Fitting a minibinder to glutathione transferase

How can a pair of helices grip a surface of strands and loops where greasy side chains lie among acids and bases? This site on glutathione transferase poses that problem, since covering nonpolar surface can also strip water from neighboring charges. Nothing here is measured: structures and binding outcomes alike are computed.

Target: MRHDAVGTAPYDACMTDLPQPSEASVSSVEIEHRFEAPLAVVWRAWTDPERVSRWWGSDPDGVVTSAELDVRVGGRFEISFRDPSGDAHTSRGEYLRVEEPDVLDFTWSWESEPGAVSRVTVELVGDGDATVMRFVHGELVGVSSHDYAPGWRRTFGKLDAVLADQR

Starting binder: NRKKKISALIGEILYISVNYGILLDTLSRYLEEGEDKEKTIKAMDVAIKQMIKALKIIKEIMKEL

Folding the sequences together gives this model.
Amino acid sequence: MRHDAVGTAPYDACMTDLPQPSEASVSSVEIEHRFEAPLAVVWRAWTDPERVSRWWGSDPDGVVTSAELDVRVGGRFEISFRDPSGDAHTSRGEYLRVEEPDVLDFTWSWESEPGAVSRVTVELVGDGDATVMRFVHGELVGVSSHDYAPGWRRTFGKLDAVLADQR
Amino acid sequence: NRKKKISALIGEILYISVNYGILLDTLSRYLEEGEDKEKTIKAMDVAIKQMIKALKIIKEIMKEL
Repeated sequence: MRHDAVGTAPYDACMTDLPQPSEASVSSVEIEHRFEAPLAVVWRAWTDPERVSRWWGSDPDGVVTSAELDVRVGGRFEISFRDPSGDAHTSRGEYLRVEEPDVLDFTWSWESEPGAVSRVTVELVGDGDATVMRFVHGELVGVSSHDYAPGWRRTFGKLDAVLADQR
Repeated sequence: NRKKKISALIGEILYISVNYGILLDTLSRYLEEGEDKEKTIKAMDVAIKQMIKALKIIKEIMKEL
């Protein structure tokens, strides 16, 4: 099963011809991204289910079918979406830190692979009418950061477009 | 600041709790559902490594309280 939404699904778990230790599996995706929107707006884009449904998933033609977010320490989220082929995906997690407006930290797993739990940290810093995000999806097992990075970048591109439509 | 350090401690403790649950669920599936032995050991090893890392972070934050 491929999980290409939000950049978490591996397209190729083995990227080299050289022998590689399995600890390549402890890599992380680290992205710094500037959103042309104020801090509070970006925070709501991450924490409001209605807004999350507009940008979640790396496929530009994908559809969010359910977004349930209980954004509090110990709360859980579950976001379901479908790619154009009809394949369905559900991402789930538990919020570890919720420090509005600048820190969101949560666990990550796919419904289809519940024991493969990773961790996402979102740190936001306001810069005038813009926001700089430091994004880390770490504790990745069995894949390199290169397997997740393209998907997350596509997903953040969708968020860029949603934010631009609101300007 | 001190509030952000306490929030970070709580976050790490919750992360340990999540991984603790994974250990229990993984063993239950092995024992009761005939899950593959190698898959079980790998999942447990991952969860244990994540818990150890979180405990180390907790100890580091405690030094700064």

Mutations always belong to the 65-residue binder, and the residues they touch belong to the target. Each design is made from, and compared with, the baseline: the best so far, initially the starting binder.

Design 1 carries A8S/K53R. A8, on helix 1, grazes target R97, while K53, on helix 2, forms a salt bridge with E139. How would affinity compare?

Result: Predicted affinity is comparable, so the baseline stays. The pose shifts and binder Y15 reaches E139. S8 still grazes R97 and R53 keeps the bridge, suggesting that either base serves.

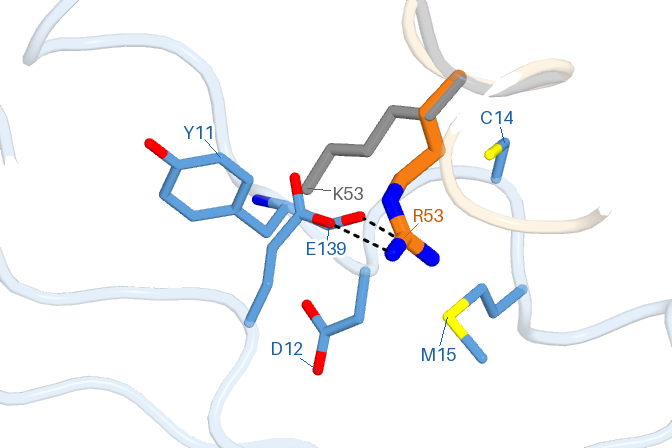
K53R (old side chain gray, new orange) with target Y11, D12, C14, M15 and E139 (blue), the old binder overlaid on the new pose. Only one of the repeated predictions is pictured each time, with dashes for its possible hydrogen bonds; the text counts only contacts that most of the models share.

Design 2 carries K4R/A8V. K4 bridges to target E99 and D102, and A8 lies by R97. How does it measure up?

Result: It closely matches the baseline in prediction and is not kept. V8 still brushes R97, while R4 leaves the acids for that like charge, so its bridges seem dispensable here.

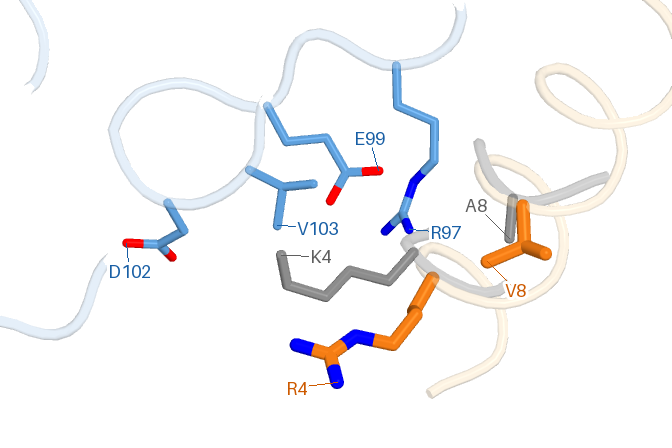
K4R/A8V with target R97, E99, D102 and V103.

Design 3 carries Y15L/Q50L. Y15 rests on target L96, T107 and R119; Q50 touches E139 and hydrogen-bonds to the V117 backbone. Is this enhancing, neutral or detrimental?

Result: Strongly detrimental, as modelled. No reliable pose emerges. Leucine supplies neither a broad ring nor a side-chain hydrogen bond, and either loss could matter.

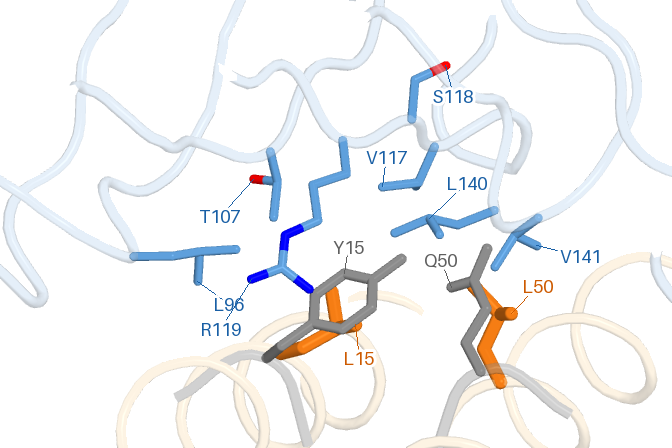
Y15L/Q50L with target L96, T107, V117 and R119.

Design 4 carries I13V/I22R/K53N. I13 has no lasting contact, I22 leans on target V117, and K53 pairs with E139. Does the binder become less sticky?

Result: Yes, it is predicted to. R22 adds a hydrogen bond to the G115 backbone and binder Y15 bonds to E139, but N53 disengages. The lost salt bridge may outweigh those gains.

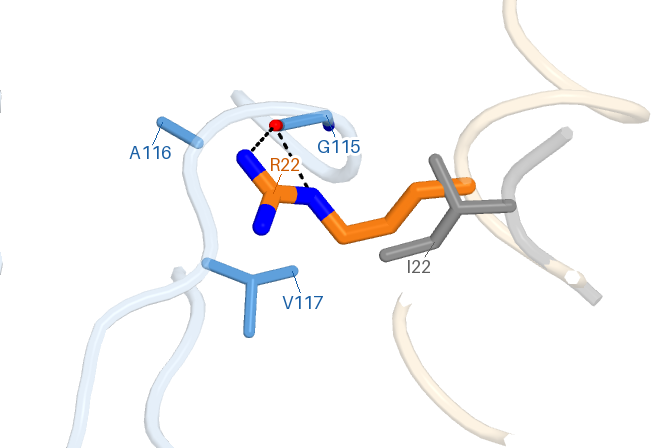
I22R with target G115, A116 and V117.

Design 5 carries L14I/V46I/K53M. L14 touches target L96, V46 touches V141, and K53 bridges to E139. Would it outcompete the baseline?

Result: No, it is expected to lose. In a shifted pose, I14 adds V73 and E94, I46 keeps V141, and binder Y15 bonds to E139. Positions 4 and 53 lose their salt bridges, a plausible cost.

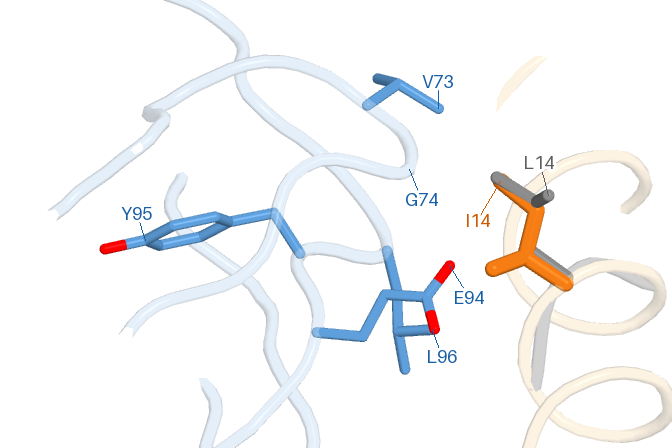
L14I with target V73, E94 and L96, the old binder overlaid on the new pose.

Design 6 carries L14Y/V46T, replacing the residues against target L96 and V141. What happens to affinity?

Result: Predicted affinity falls. Y14 trades L96 for V73 and G74, while T46 stays on V141. The bulky ring may fit poorly, or threonine's hydroxyl may ill suit its greasy neighbor.

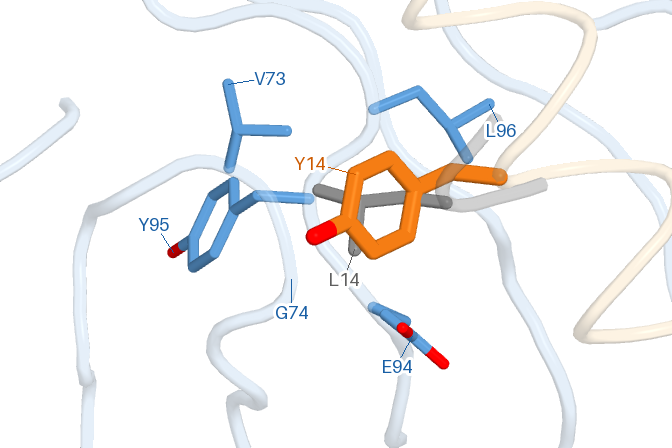
L14Y with target V73, G74 and L96.

Design 7 carries A8D/G11W. Both old residues skim target R97, and G11 also skims L96. How would affinity compare?

Result: Computed affinity is far lower, and the pose is uncertain. Tryptophan probably cannot fit where glycine lets the helix approach the strands, though D8 may contribute.

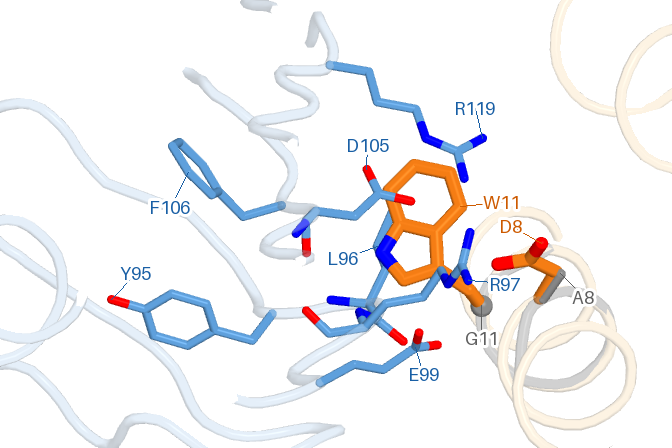
A8D/G11W overlaid on the baseline pose, with target L96, R97 and D105.

Design 8 carries K4R/L14M/V18I. K4 pairs with target E99 and D102, L14 meets L96, and V18 meets T107. How does it stand against the baseline?

Result: The two are predicted to match closely, and the baseline remains. R4 keeps the bridges, M14 moves to V73, and I18 moves to E94, apparently an even exchange.

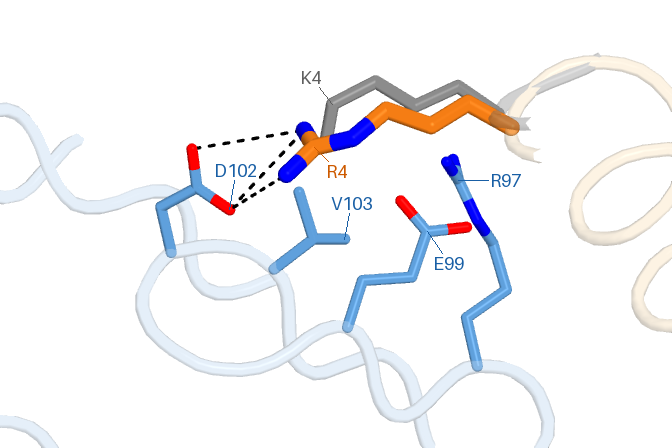
K4R with target R97, E99 and D102.

Design 9 carries K4R/E12A/Q50T. K4 bridges to target E99 and D102, E12 bridges to R119, and Q50 bonds to the V117 backbone. Enhancing, neutral or detrimental?

Result: The prediction is severely detrimental, with no dependable pose. Since R4 is tolerated elsewhere, suspicion falls on alanine's missing charge or threonine's short reach.

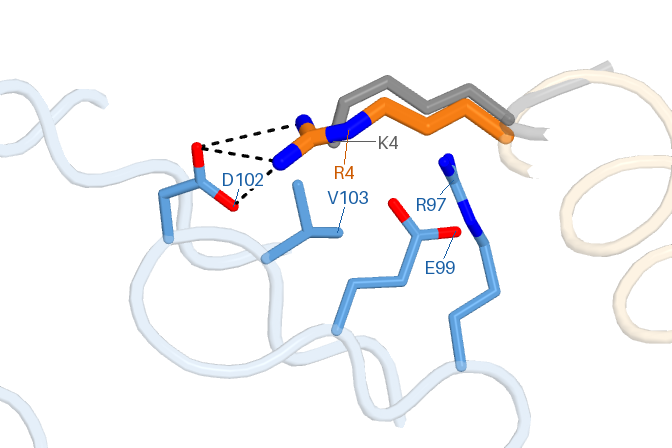
K4R with target E99, D102 and V103.

Design 10 carries K4F/L14N/I22V. K4 engages target E99 and D102, L14 covers L96, and I22 covers V117. Is the binder less sticky?

Result: Yes, in the prediction. F4 only brushes R97 and V103, V22 only brushes G115 and V117, and polar N14 sits against L96. Binder Q50 also leaves E139. Several small losses probably add up.

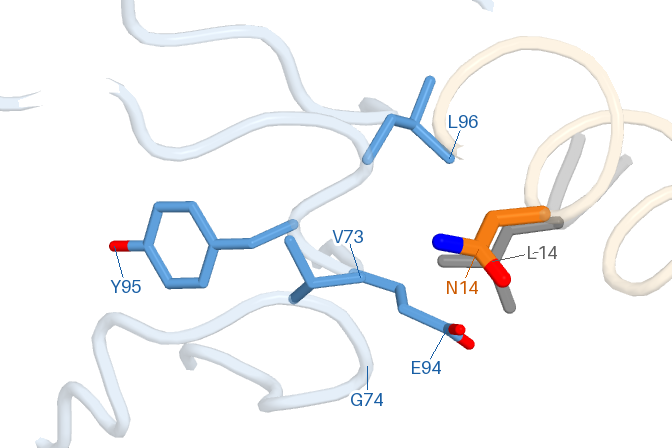
L14N with target V73, E94 and L96.

Design 11 carries K4V/E12P. K4 pairs with target E99 and D102, and E12 with R119. Would it outcompete the baseline?

Result: No, it is expected to lose badly, and its placement is unresolved. Neither new residue can form a salt bridge, and proline may disrupt helix 1.

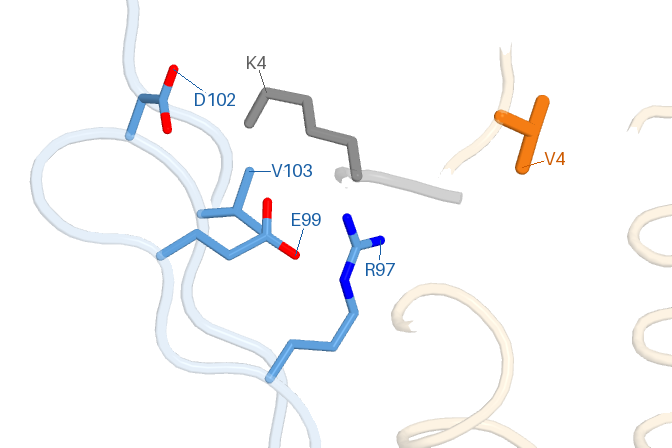
K4V overlaid on the baseline pose, with target E99 and D102.

Design 12 carries G11N/Q50V. G11 lies lightly against target L96 and R97, while Q50 reaches V117 and E139. What happens to affinity?

Result: Modelled affinity falls steeply, without a trustworthy pose. Asparagine may crowd the strand, and valine's side chain cannot hydrogen-bond to the target backbone.

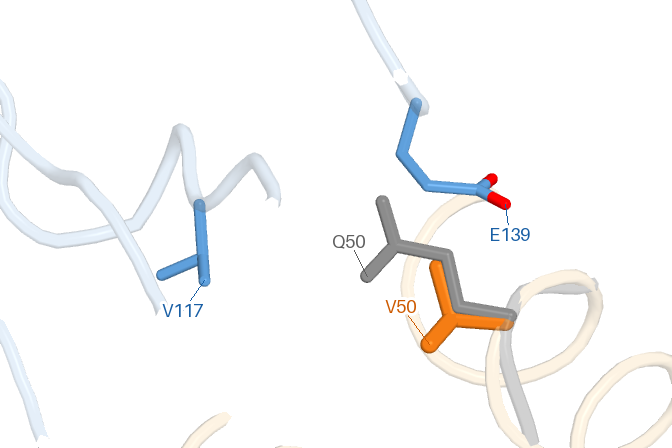
Q50V overlaid on the baseline pose, with target V117 and E139.

Design 13 carries I10W/Y15E. I10 grazes target V73, and Y15 spans L96, T107 and R119. How would affinity compare?

Result: Predicted affinity is much lower, and no clear pose forms. As in design 3, losing the ring is a likely cause, though tryptophan's bulk could also interfere.

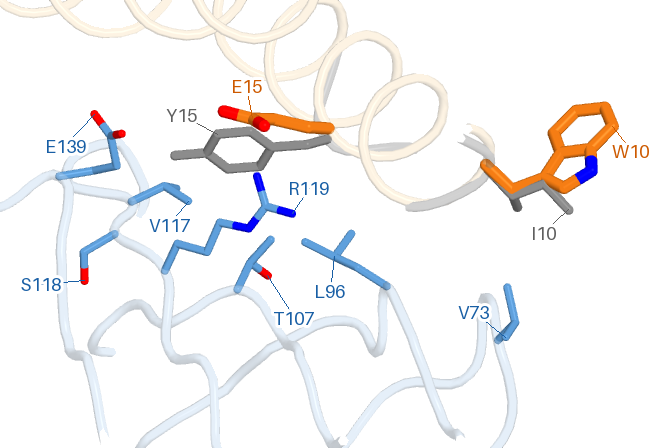
I10W/Y15E overlaid on the baseline pose, with target V73, L96, T107 and R119.

Design 14 carries G11A/Q50K. G11 skims target L96 and R97; Q50 touches E139 and bonds to the V117 backbone. How does it measure up?

Result: It is predicted to outperform the baseline, and both mutations are carried forward. A11 nestles against L96 and R97, K50 bonds to the backbones of V117 and E139, and binder Y15 gains packing and a hydrogen bond with E139. A methyl may fill a small gap while lysine extends the polar reach, but their contributions cannot be separated.

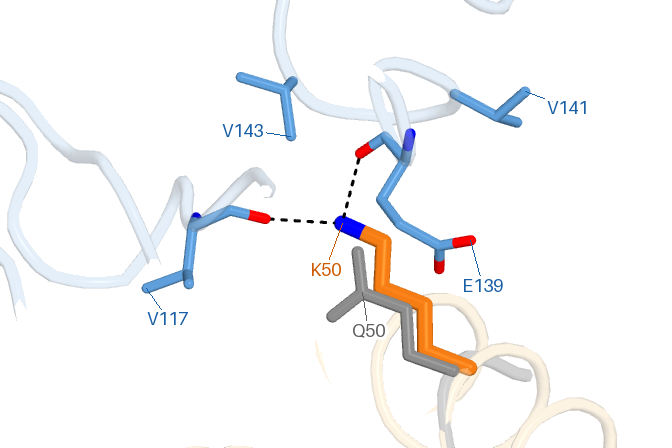
Q50K with target V117, E139, V141 and V143.

Design 15 carries A8D/E12D. A8 grazes target R97, and E12 bridges to R119. Enhancing, neutral or detrimental?

Result: Detrimental, as computed. D8 pairs with R97 and D12 keeps R119, while binder K4 abandons its acids and approaches R97. A similar move is harmless in design 2, so the contacts do not fully explain this loss.

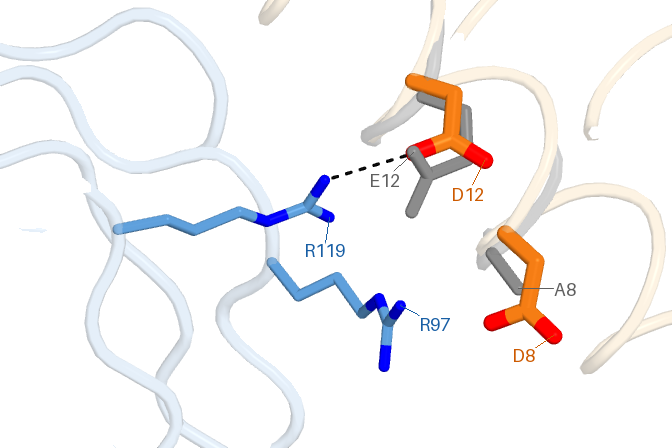
A8D/E12D with target R97 and R119.

Design 16 carries K4R/A8R/L14R. K4 bridges to target E99 and D102, A8 brushes R97, and L14 rests on L96. Does the binder become less sticky?

Result: No, it is predicted to be stickier and becomes the baseline. R4 keeps the bridges and lies against E99, R8 packs against R97 despite their like charges, and R14 covers V73 and G74 while bridging to E94. That new charge pair plausibly helps, though it is not tested alone.

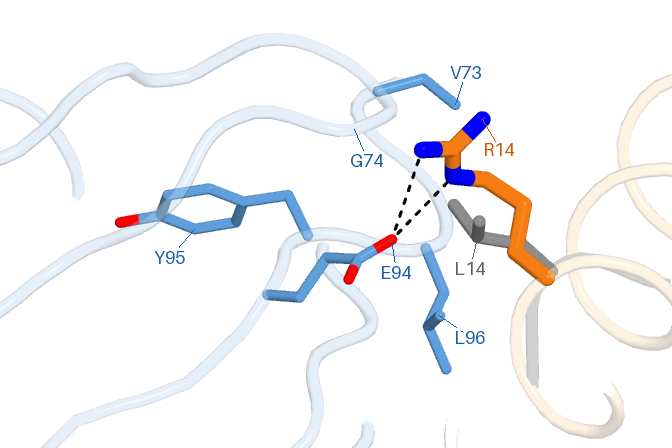
L14R with target V73, G74, E94 and L96.

Design 17 carries Y15F/K53V. Y15 spans target L96, T107 and R119 and hydrogen-bonds to E139, which also pairs with binder K53. Would it outcompete the baseline?

Result: No, it is expected to lose. F15 preserves the packing but lacks the hydroxyl, and V53 loses contact, suggesting that polar partners for E139 matter.

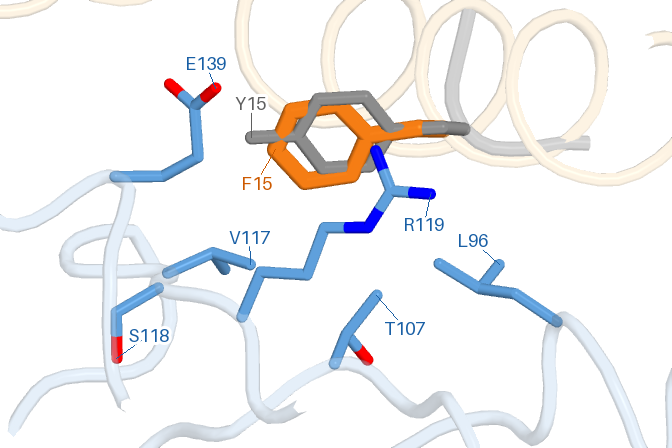
Y15F with target L96, T107, R119 and E139.

Design 18 carries A11P/R14E/K50R. A11 sits on target L96 and R97, R14 bridges to E94, and K50 now bonds to the backbones of V117, E139 and V141. What happens to affinity?

Result: Predicted affinity falls sharply. P11 keeps its contacts, E14 approaches acidic E94, and R50 gains a bridge to E139 but loses V141. Binder R4 loses D102, and R8 loses R97. Helix strain and charge repulsion are likely causes.

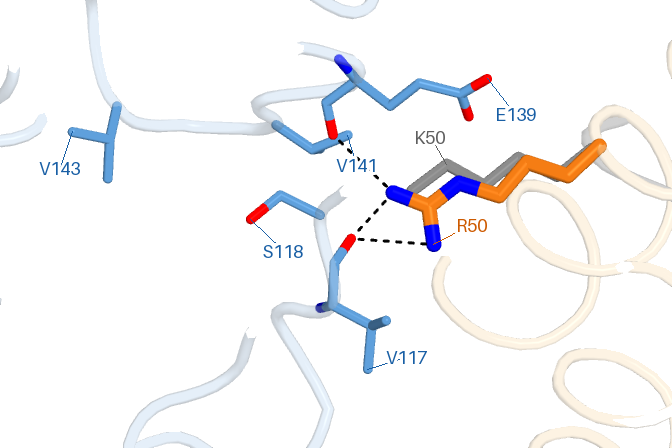
K50R with target V117, E139 and V141.

The best overall is design 16, carrying K4R/A8R/G11A/L14R/Q50K. It is predicted to bind far better than the start, with a confidently modelled interface.

Final binder: NRKRKISRLIAEIRYISVNYGILLDTLSRYLEEGEDKEKTIKAMDVAIKKMIKALKIIKEIMKEL

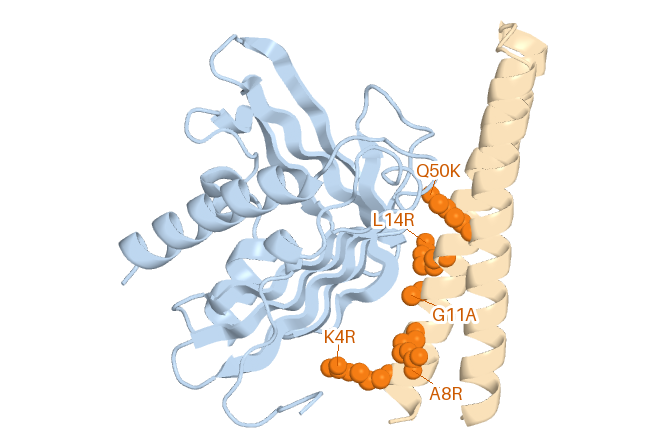
The final complex, with the target pale blue, the binder pale orange and mutated side chains as orange spheres.

What does this target want? On binder helix 1, the predictions favor a small alanine at 11 against target L96 and R97, glutamate at 12 for R119, arginine at 14 for E94, and tyrosine at 15 for broad packing and a bond to E139. On helix 2, they favor lysine at 50 to reach the target backbone and a positive charge at 53 for E139. Binder V18, I22 and V46 supply nonpolar packing, and R4 and R8 extend the interface.

Because the mutations come in groups, each preference is an inference. The predictions argue against bulk at 11, proline within helix 1, an acid at 14, losing the ring at 15, short or greasy side chains at 50, and uncharged ones at 53.